# Side-chain replacements in a nanobody against ribosome-binding factor A

The target is bacterial ribosome-binding factor A: MMTHRKERVSSLILREVSEIIERDLQDPRLGFVTVTGVKITSDLRHATIFITVHGTEEERKETLAVLNSARGYIRREFGRRVRLKYTPEIDFEYDNTFEEMERINKLFESLEENGG

The starting nanobody, numbered sequentially rather than by an antibody scheme: EVQLLESGGGLVQPGGSLRLSCAASGRTDGILVLAWFRQAPGKERELVSEIDDDGRITYADSVKGRFTISRDNSKNTLYLQMNSLKPEDTAVYYCNAIVLYDDILYMYWGQGTLVTVSS

Computed backbone of the complex, before any changes:
Amino acid sequence: MMTHRKERVSSLILREVSEIIERDLQDPRLGFVTVTGVKITSDLRHATIFITVHGTEEERKETLAVLNSARGYIRREFGRRVRLKYTPEIDFEYDNTFEEMERINKLFESLEENGG
Amino acid sequence: EVQLLESGGGLVQPGGSLRLSCAASGRTDGILVLAWFRQAPGKERELVSEIDDDGRITYADSVKGRFTISRDNSKNTLYLQMNSLKPEDTAVYYCNAIVLYDDILYMYWGQGTLVTVSS
């Protein structure tokens, strides 16, 4: 149920930042980026934007560095598009949910095999 | 994970109608918002319409009165009824979902379905 201001701001961040990265960043070091999620603090002042990158780990690290170096530009562009009174500070982190789920699944498999 | 699959796109003459469908599967209990976006060649992707889990609906000004969004909760399917179609409605139409899981909002996209309105 989307009844909280936090969730509404997070939805705006998800949609608008994804578009800014896709359209407005023209850095040749930027890999193929997908914005997968966002978590925002309760005071709405800081948002962590989760991404995935197709490619090698080196391409992933370079893309993350590009995004984090462009945080000021991305934040300003987001603020202009959505016209919030307070534009949250943003940071980018890699979404390791698949790797985390794979690790957890392997743990459960070993527990079931060993009788747990 | 939520998977989205669009269908119903095609070629239609101005003034015609099409109905788009988006079937959602996977972990659908956490879906907060379902939406249609579109992207015409050389243009920015734009929100067409959305419906949240409370049934609140939003339309872009350019489609108000012509397009109707709806969902069938029993089938986890989102629809877009498009009437009085114009050439400027030509675009790839994308289904989009926002899902809450463990205090993080996730966003999923379908692959898109092409709508061409041409005389």

Every structure and outcome here comes from a computed prediction of the interface, not from measurement.

## Tyr106→Asn

Under Tyr106→Asn, binding to the target is predicted to be worse. In the starting design, this CDR3 tyrosine only grazes the target's Leu14, Thr36, Gly37, Asp95 and Thr97, yet with asparagine the nanobody cannot be placed reliably. Such light contacts hardly explain the loss; perhaps the ring helps shape the loop. The starting design remains the current lead.

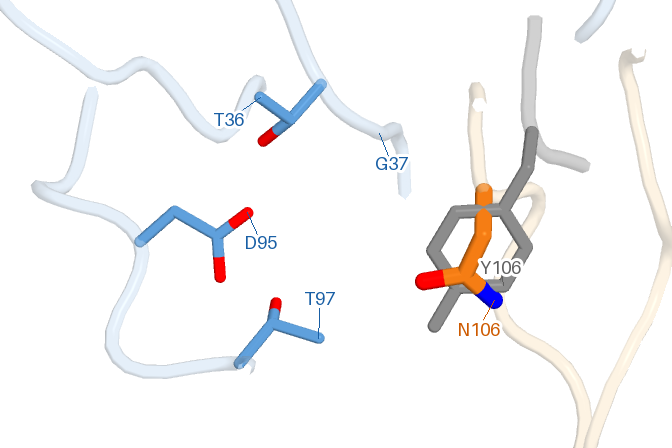
Tyr106→Asn, with the old side chain in gray, the new one in orange, and target residues Thr36, Gly37, Asp95 and Thr97 in blue. Here and below, any dashes link polar atoms that lie close in one sampled model; a bond that most other predictions lack is treated as absent in the text.

## Asp53→Val, Ile98→Glu and Tyr106→Val

I'd call the combination of Asp53→Val, Ile98→Glu and Tyr106→Val a predicted loser for binding the target. Asp53 in CDR2 has no consistent partner and Tyr106 makes only glancing contacts, but Ile98 in CDR3 rests against the target's Ser11 and Arg15. The variant has no dependable docking. Burying a carboxylate at 98 could be costly, though no single replacement can be blamed.

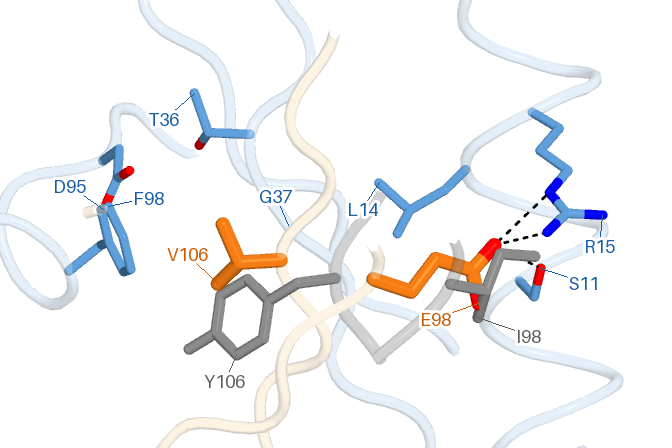
Ile98→Glu and Tyr106→Val, with target residues including Ser11, Arg15, Thr36 and Gly37.

## Ile98→Val

It would seem that Ile98→Val leaves predicted affinity for the target lower. Valine keeps the branching and hydrophobic character but is a carbon smaller, and the model no longer settles on a binding mode. I suspect the full isoleucine is needed to fill the space against the target's Ser11 and Arg15.

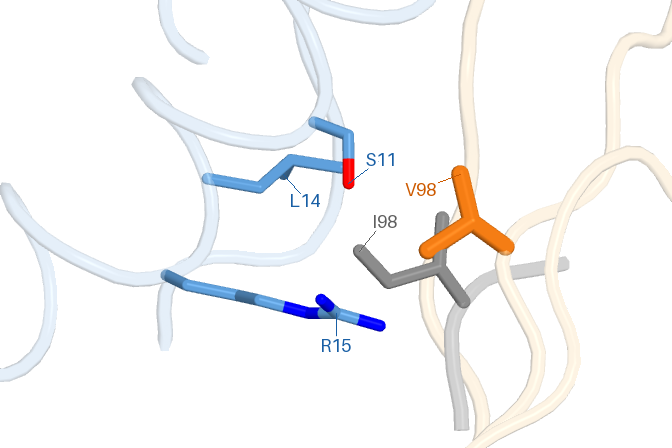
Ile98→Val beside target residues Ser11, Leu14 and Arg15.

## Ile98→Pro

The Ile98→Pro replacement is expected to leave this binder less able to bind the target. Where isoleucine lies against the target's Ser11 and Arg15, proline gives no trustworthy arrangement to inspect. It has less reach, lacks an amide hydrogen and restricts the backbone, any of which might disturb the start of CDR3.

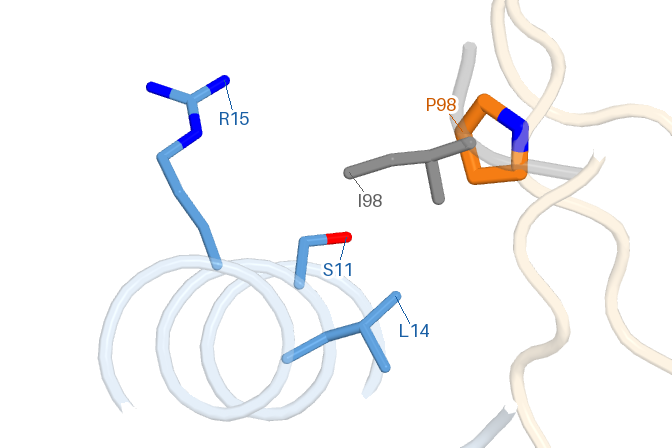
Ile98→Pro beside target residues Ser11, Leu14 and Arg15.

## Asp103→Thr, Tyr106→His and Met107→Trp

The variant with Asp103→Thr, Tyr106→His and Met107→Trp looks, as modelled, like a worse binder than the current lead. Before the change, Asp103 forms a salt bridge with target Lys6, Tyr106 skims the surface, and Met107 leans on target Leu14 while its backbone hydrogen-bonds to that of Thr36. Threonine cannot supply the charge, but the variant's placement is uncertain and the effects cannot be separated.

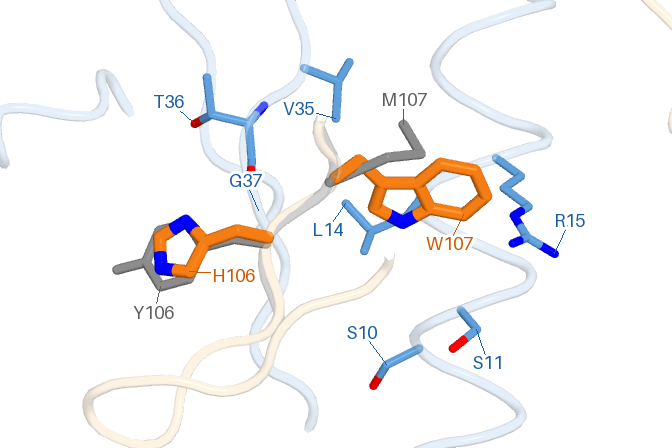
Met107→Trp and Tyr106→His laid onto the earlier design's pose, with target residues including Leu14, Arg15, Thr36 and Gly37.

## Val33→Ile

When you put Val33→Ile into the binder, predicted affinity for the target rises. This CDR1 valine just brushes target Arg15; isoleucine reaches Ser11 as well, still lightly. The binder's Arg56 also comes near target Arg8, which should be unfavorable, so the contacts give little account of the gain. Ile33 is carried forward in the current lead.

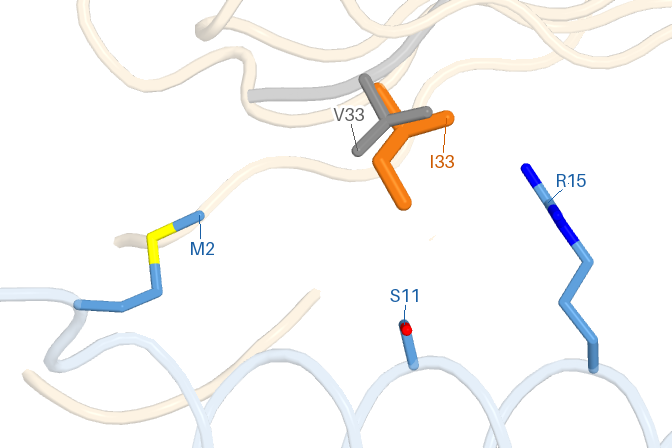
Val33→Ile with target residues Met2, Ser11 and Arg15.

## Tyr106→Asn again

Under Tyr106→Asn, now with Ile33 present, computed binding to the target is far worse. Once more, a ring with only marginal contacts around the target's Thr36 and Gly37 is removed and the complex becomes ill-defined. The repetition supports a structural role for the tyrosine, without showing what that role is.

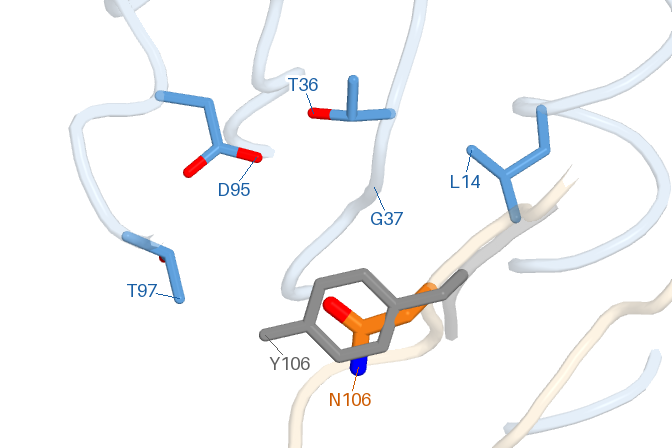
Tyr106→Asn with target residues Leu14, Thr36, Gly37, Asp95 and Thr97.

## Leu105→Tyr

I'd call Leu105→Tyr a big winner for predicted binding. The CDR3 leucine lies along the target helix at Glu7, Ser10, Ser11 and Leu14. Tyrosine instead covers Lys6, Glu7 and Ser10 and adds a hydrogen bond to the Glu7 backbone, keeping the main-chain bond to target Val38. A flat ring with a polar tip probably suits this polar stretch of helix.

Elsewhere, binder Arg56 leaves target Arg8, while binder Asp53 approaches the similarly charged target Glu7. This variant becomes the current lead.

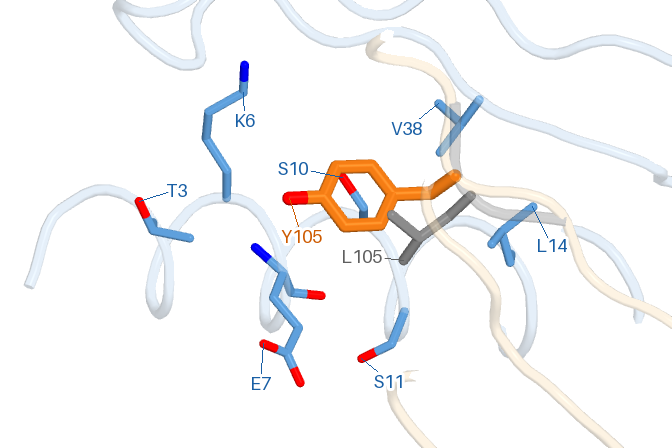
Leu105→Tyr with target residues including Lys6, Glu7, Ser10 and Val38.

## Met107→Trp

It would seem that Met107→Trp leaves modelled affinity lower. Tryptophan retains methionine's contacts with target Leu14 and Arg15 and the backbone bond to Thr36, adding packing against Ser18 and Thr36 and a hydrogen bond to the Val35 backbone. Binder Ile98 also reaches target Leu14. However, binder Asn96 loses its hydrogen bond to target Arg15, which may outweigh the additions.

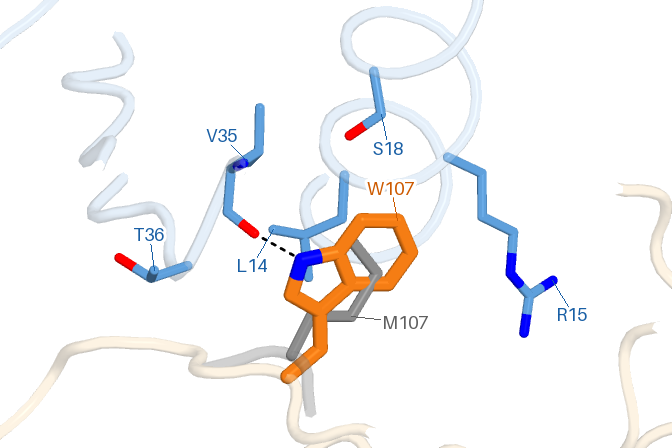
Met107→Trp with target residues Leu14, Arg15, Ser18, Val35 and Thr36.

## Ile98→Trp

The Ile98→Trp replacement is predicted to leave this binder far less able to bind the target. Isoleucine's fit against target Ser11 and Arg15 gives way to an unresolved docking, plausibly because the indole is too bulky. With valine, proline and the glutamate-containing variant also faring worse, this site appears to select for a particular shape.

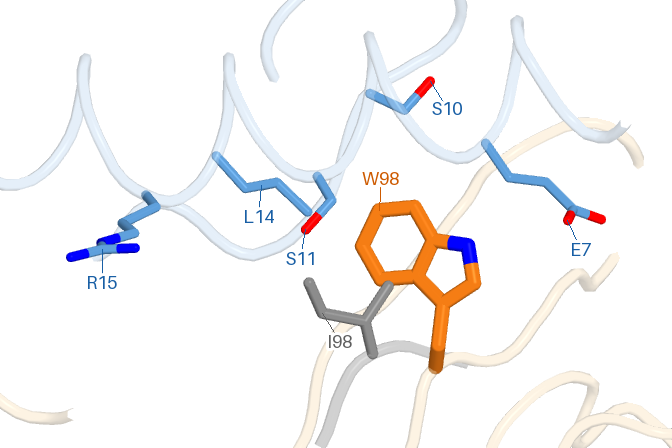
Ile98→Trp with target residues Glu7, Ser10, Ser11, Leu14 and Arg15.

## Ile104→Leu

In the prediction, the Ile104→Leu variant looks like a much worse binder than the current lead. This CDR3 isoleucine sits on Lys39 and Phe50 of the target's strands; leucine keeps both and adds target Val38 and Met101. The contacts do not explain the drop. One possibility is that β-branching helps hold this segment extended.

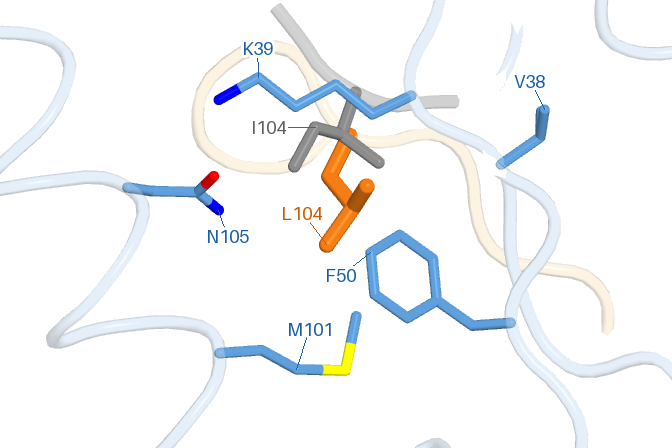
Ile104→Leu with target residues including Val38, Lys39, Phe50 and Met101.

## Met107→Gly

When you put Met107→Gly into the binder, computed affinity roughly holds. Side-chain packing against target Leu14 and Arg15 disappears, but the backbone bond to Thr36 survives and binder Ile98 picks up Leu14. The methionine side chain therefore seems dispensable, with removal better tolerated than enlargement to tryptophan. The current lead keeps Met107.

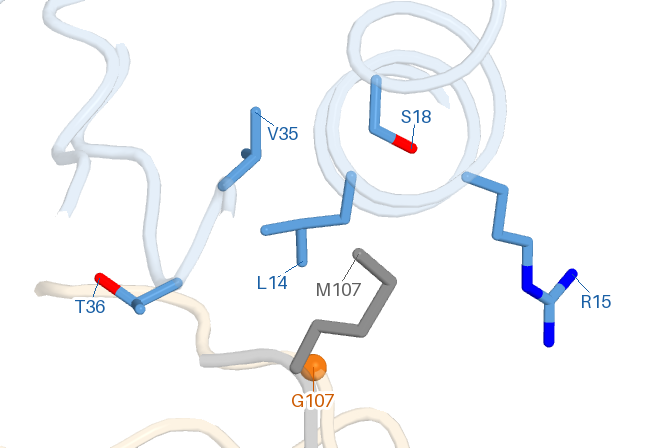
Met107→Gly with target residues Leu14, Arg15, Ser18, Val35 and Thr36.

## Ile33→Gly, Glu50→Phe and Tyr106→His

Under Ile33→Gly, Glu50→Phe and Tyr106→His together, predicted binding is far worse. Glu50 in CDR2 pairs with target Arg15, a salt bridge that phenylalanine cannot make. Binder Ile33 and Tyr106 touch the target only lightly, but both positions have already proved sensitive. No convincing complex emerges, and any of these replacements could contribute.

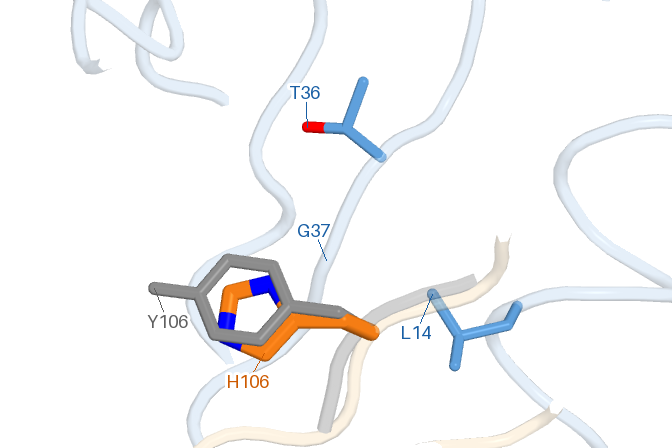
Tyr106→His laid onto the earlier design's pose, with target residues Leu14, Thr36 and Gly37.

## Ala35→Trp, Asp53→His and Tyr101→Phe

I'd call the set of Ala35→Trp, Asp53→His and Tyr101→Phe a predicted winner for binding the target. Ala35 in CDR1 scarcely reaches target Arg15, whereas tryptophan packs against it and Ser11. His53 exchanges the aspartate's uncomfortable proximity to target Glu7 for contact with His4. Position 101 in CDR3 has no lasting contact either way.

The charge pairs rearrange too. Binder Glu50 switches from target Arg15 to Arg8, which also gains a salt bridge from binder Asp52 and packing from Ile33. Binder Asp103 loses its bridge to target Lys6, and binder Glu44 its packing on target Arg23. Better filling and less repulsion are plausible causes, though neither is isolated. All three replacements enter the current lead.

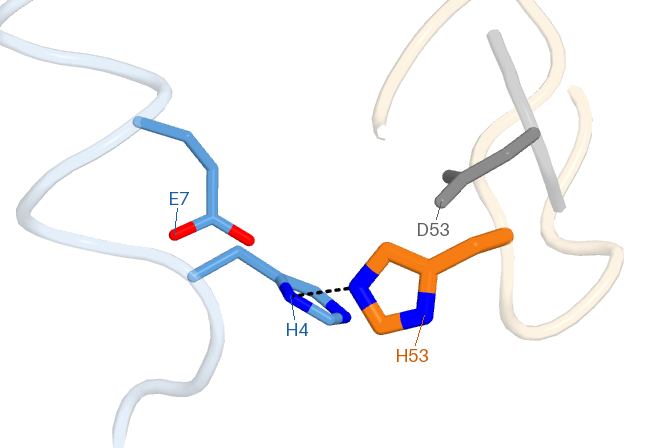
Asp53→His with target residues His4 and Glu7.

## Tyr105→Trp

It would seem that Tyr105→Trp leaves predicted affinity far lower. Tryptophan keeps the contacts with target Lys6, Glu7 and Ser10 and the backbone bond to Val38, adding packing on Val38 and a hydrogen bond to Ser10. Farther off, though, binder Ile33, Asp54 and Trp109 lose their respective interactions with target Arg8, His4 and Arg15. The larger ring may shift the whole nanobody out of its seat.

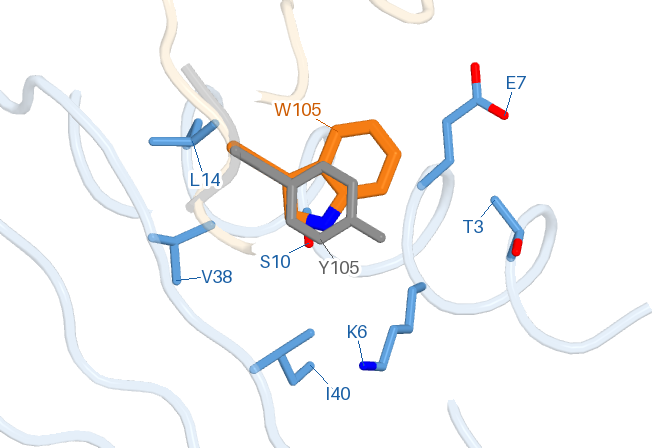
Tyr105→Trp with target residues including Lys6, Glu7, Ser10 and Val38.

## Asp52→Glu

The Asp52→Glu replacement is expected to leave this binder about as able to bind the target as before. Either CDR2 carboxylate forms the salt bridge with target Arg8. The longer one also approaches the negative charge of target Glu7, with no evident net cost. Asp52 stays.

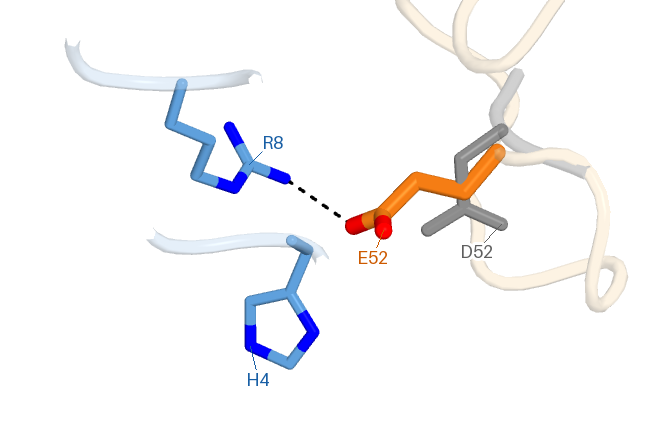
Asp52→Glu with target residues His4 and Arg8.

## Asp54→Ser

As modelled, the Asp54→Ser variant looks like neither a better nor a worse binder than the current lead. The CDR2 aspartate hydrogen-bonds to target His4, while serine finds no steady partner. That bond presumably contributes little, perhaps because water can substitute for it. The replacement is not kept.

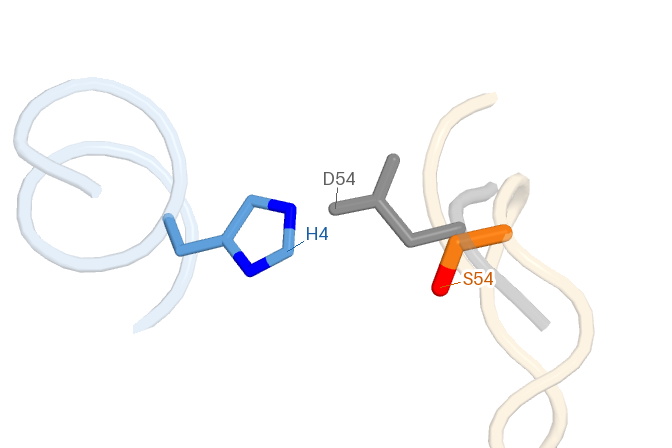
Asp54→Ser with target residue His4.

## The final design and what the target asks of a binder

The best design overall carries Val33→Ile, Ala35→Trp, Asp53→His, Tyr101→Phe and Leu105→Tyr. It is predicted to bind far better than the starting nanobody, and its interface is modelled with confidence.

Its sequence is: EVQLLESGGGLVQPGGSLRLSCAASGRTDGILILWWFRQAPGKERELVSEIDHDGRITYADSVKGRFTISRDNSKNTLYLQMNSLKPEDTAVYYCNAIVLFDDIYYMYWGQGTLVTVSS

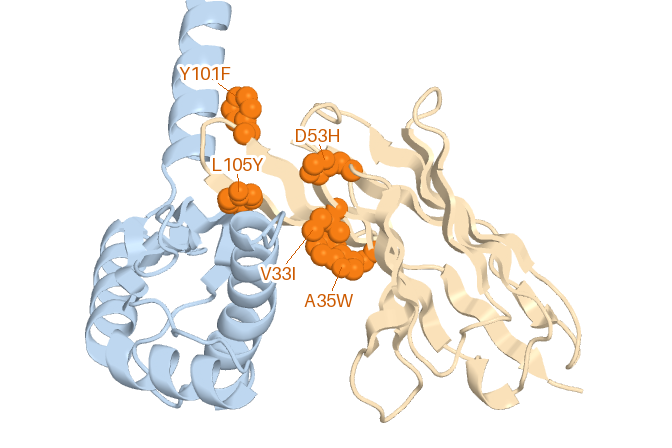
The final complex, with the target in pale blue, the binder in pale orange and the side chains that differ from the start as orange spheres.

The predictions favor a closely fitted CDR3 spanning the target's helix and neighboring strands. They prefer isoleucine at 98 against target Ser10 and Ser11, β-branched isoleucine at 104 against target Phe50, and tyrosine at 105 along target Lys6, Glu7 and Ser10, with its backbone bonded to Val38. Binder Tyr106 is worth keeping despite its modest contacts.

Around that core, the favored design meets target Arg15 with aromatic Trp35, Phe37 and Trp109 and a hydrogen bond from Asn96. It meets target Arg8 with hydrophobic Ile33 and acidic side chains at 50 and 52, and has histidine rather than an acid at 53, although the replacements at 35 and 53 are supported only as part of a group. There is latitude for glutamate at 52, serine at 54 or glycine at 107.

The predictions disfavor reshaping Ile98 or Ile104, putting asparagine at 106, and introducing tryptophan at 98, 105 or 107. Extra local contact is a poor guide on this target, especially when it comes at the expense of interactions elsewhere.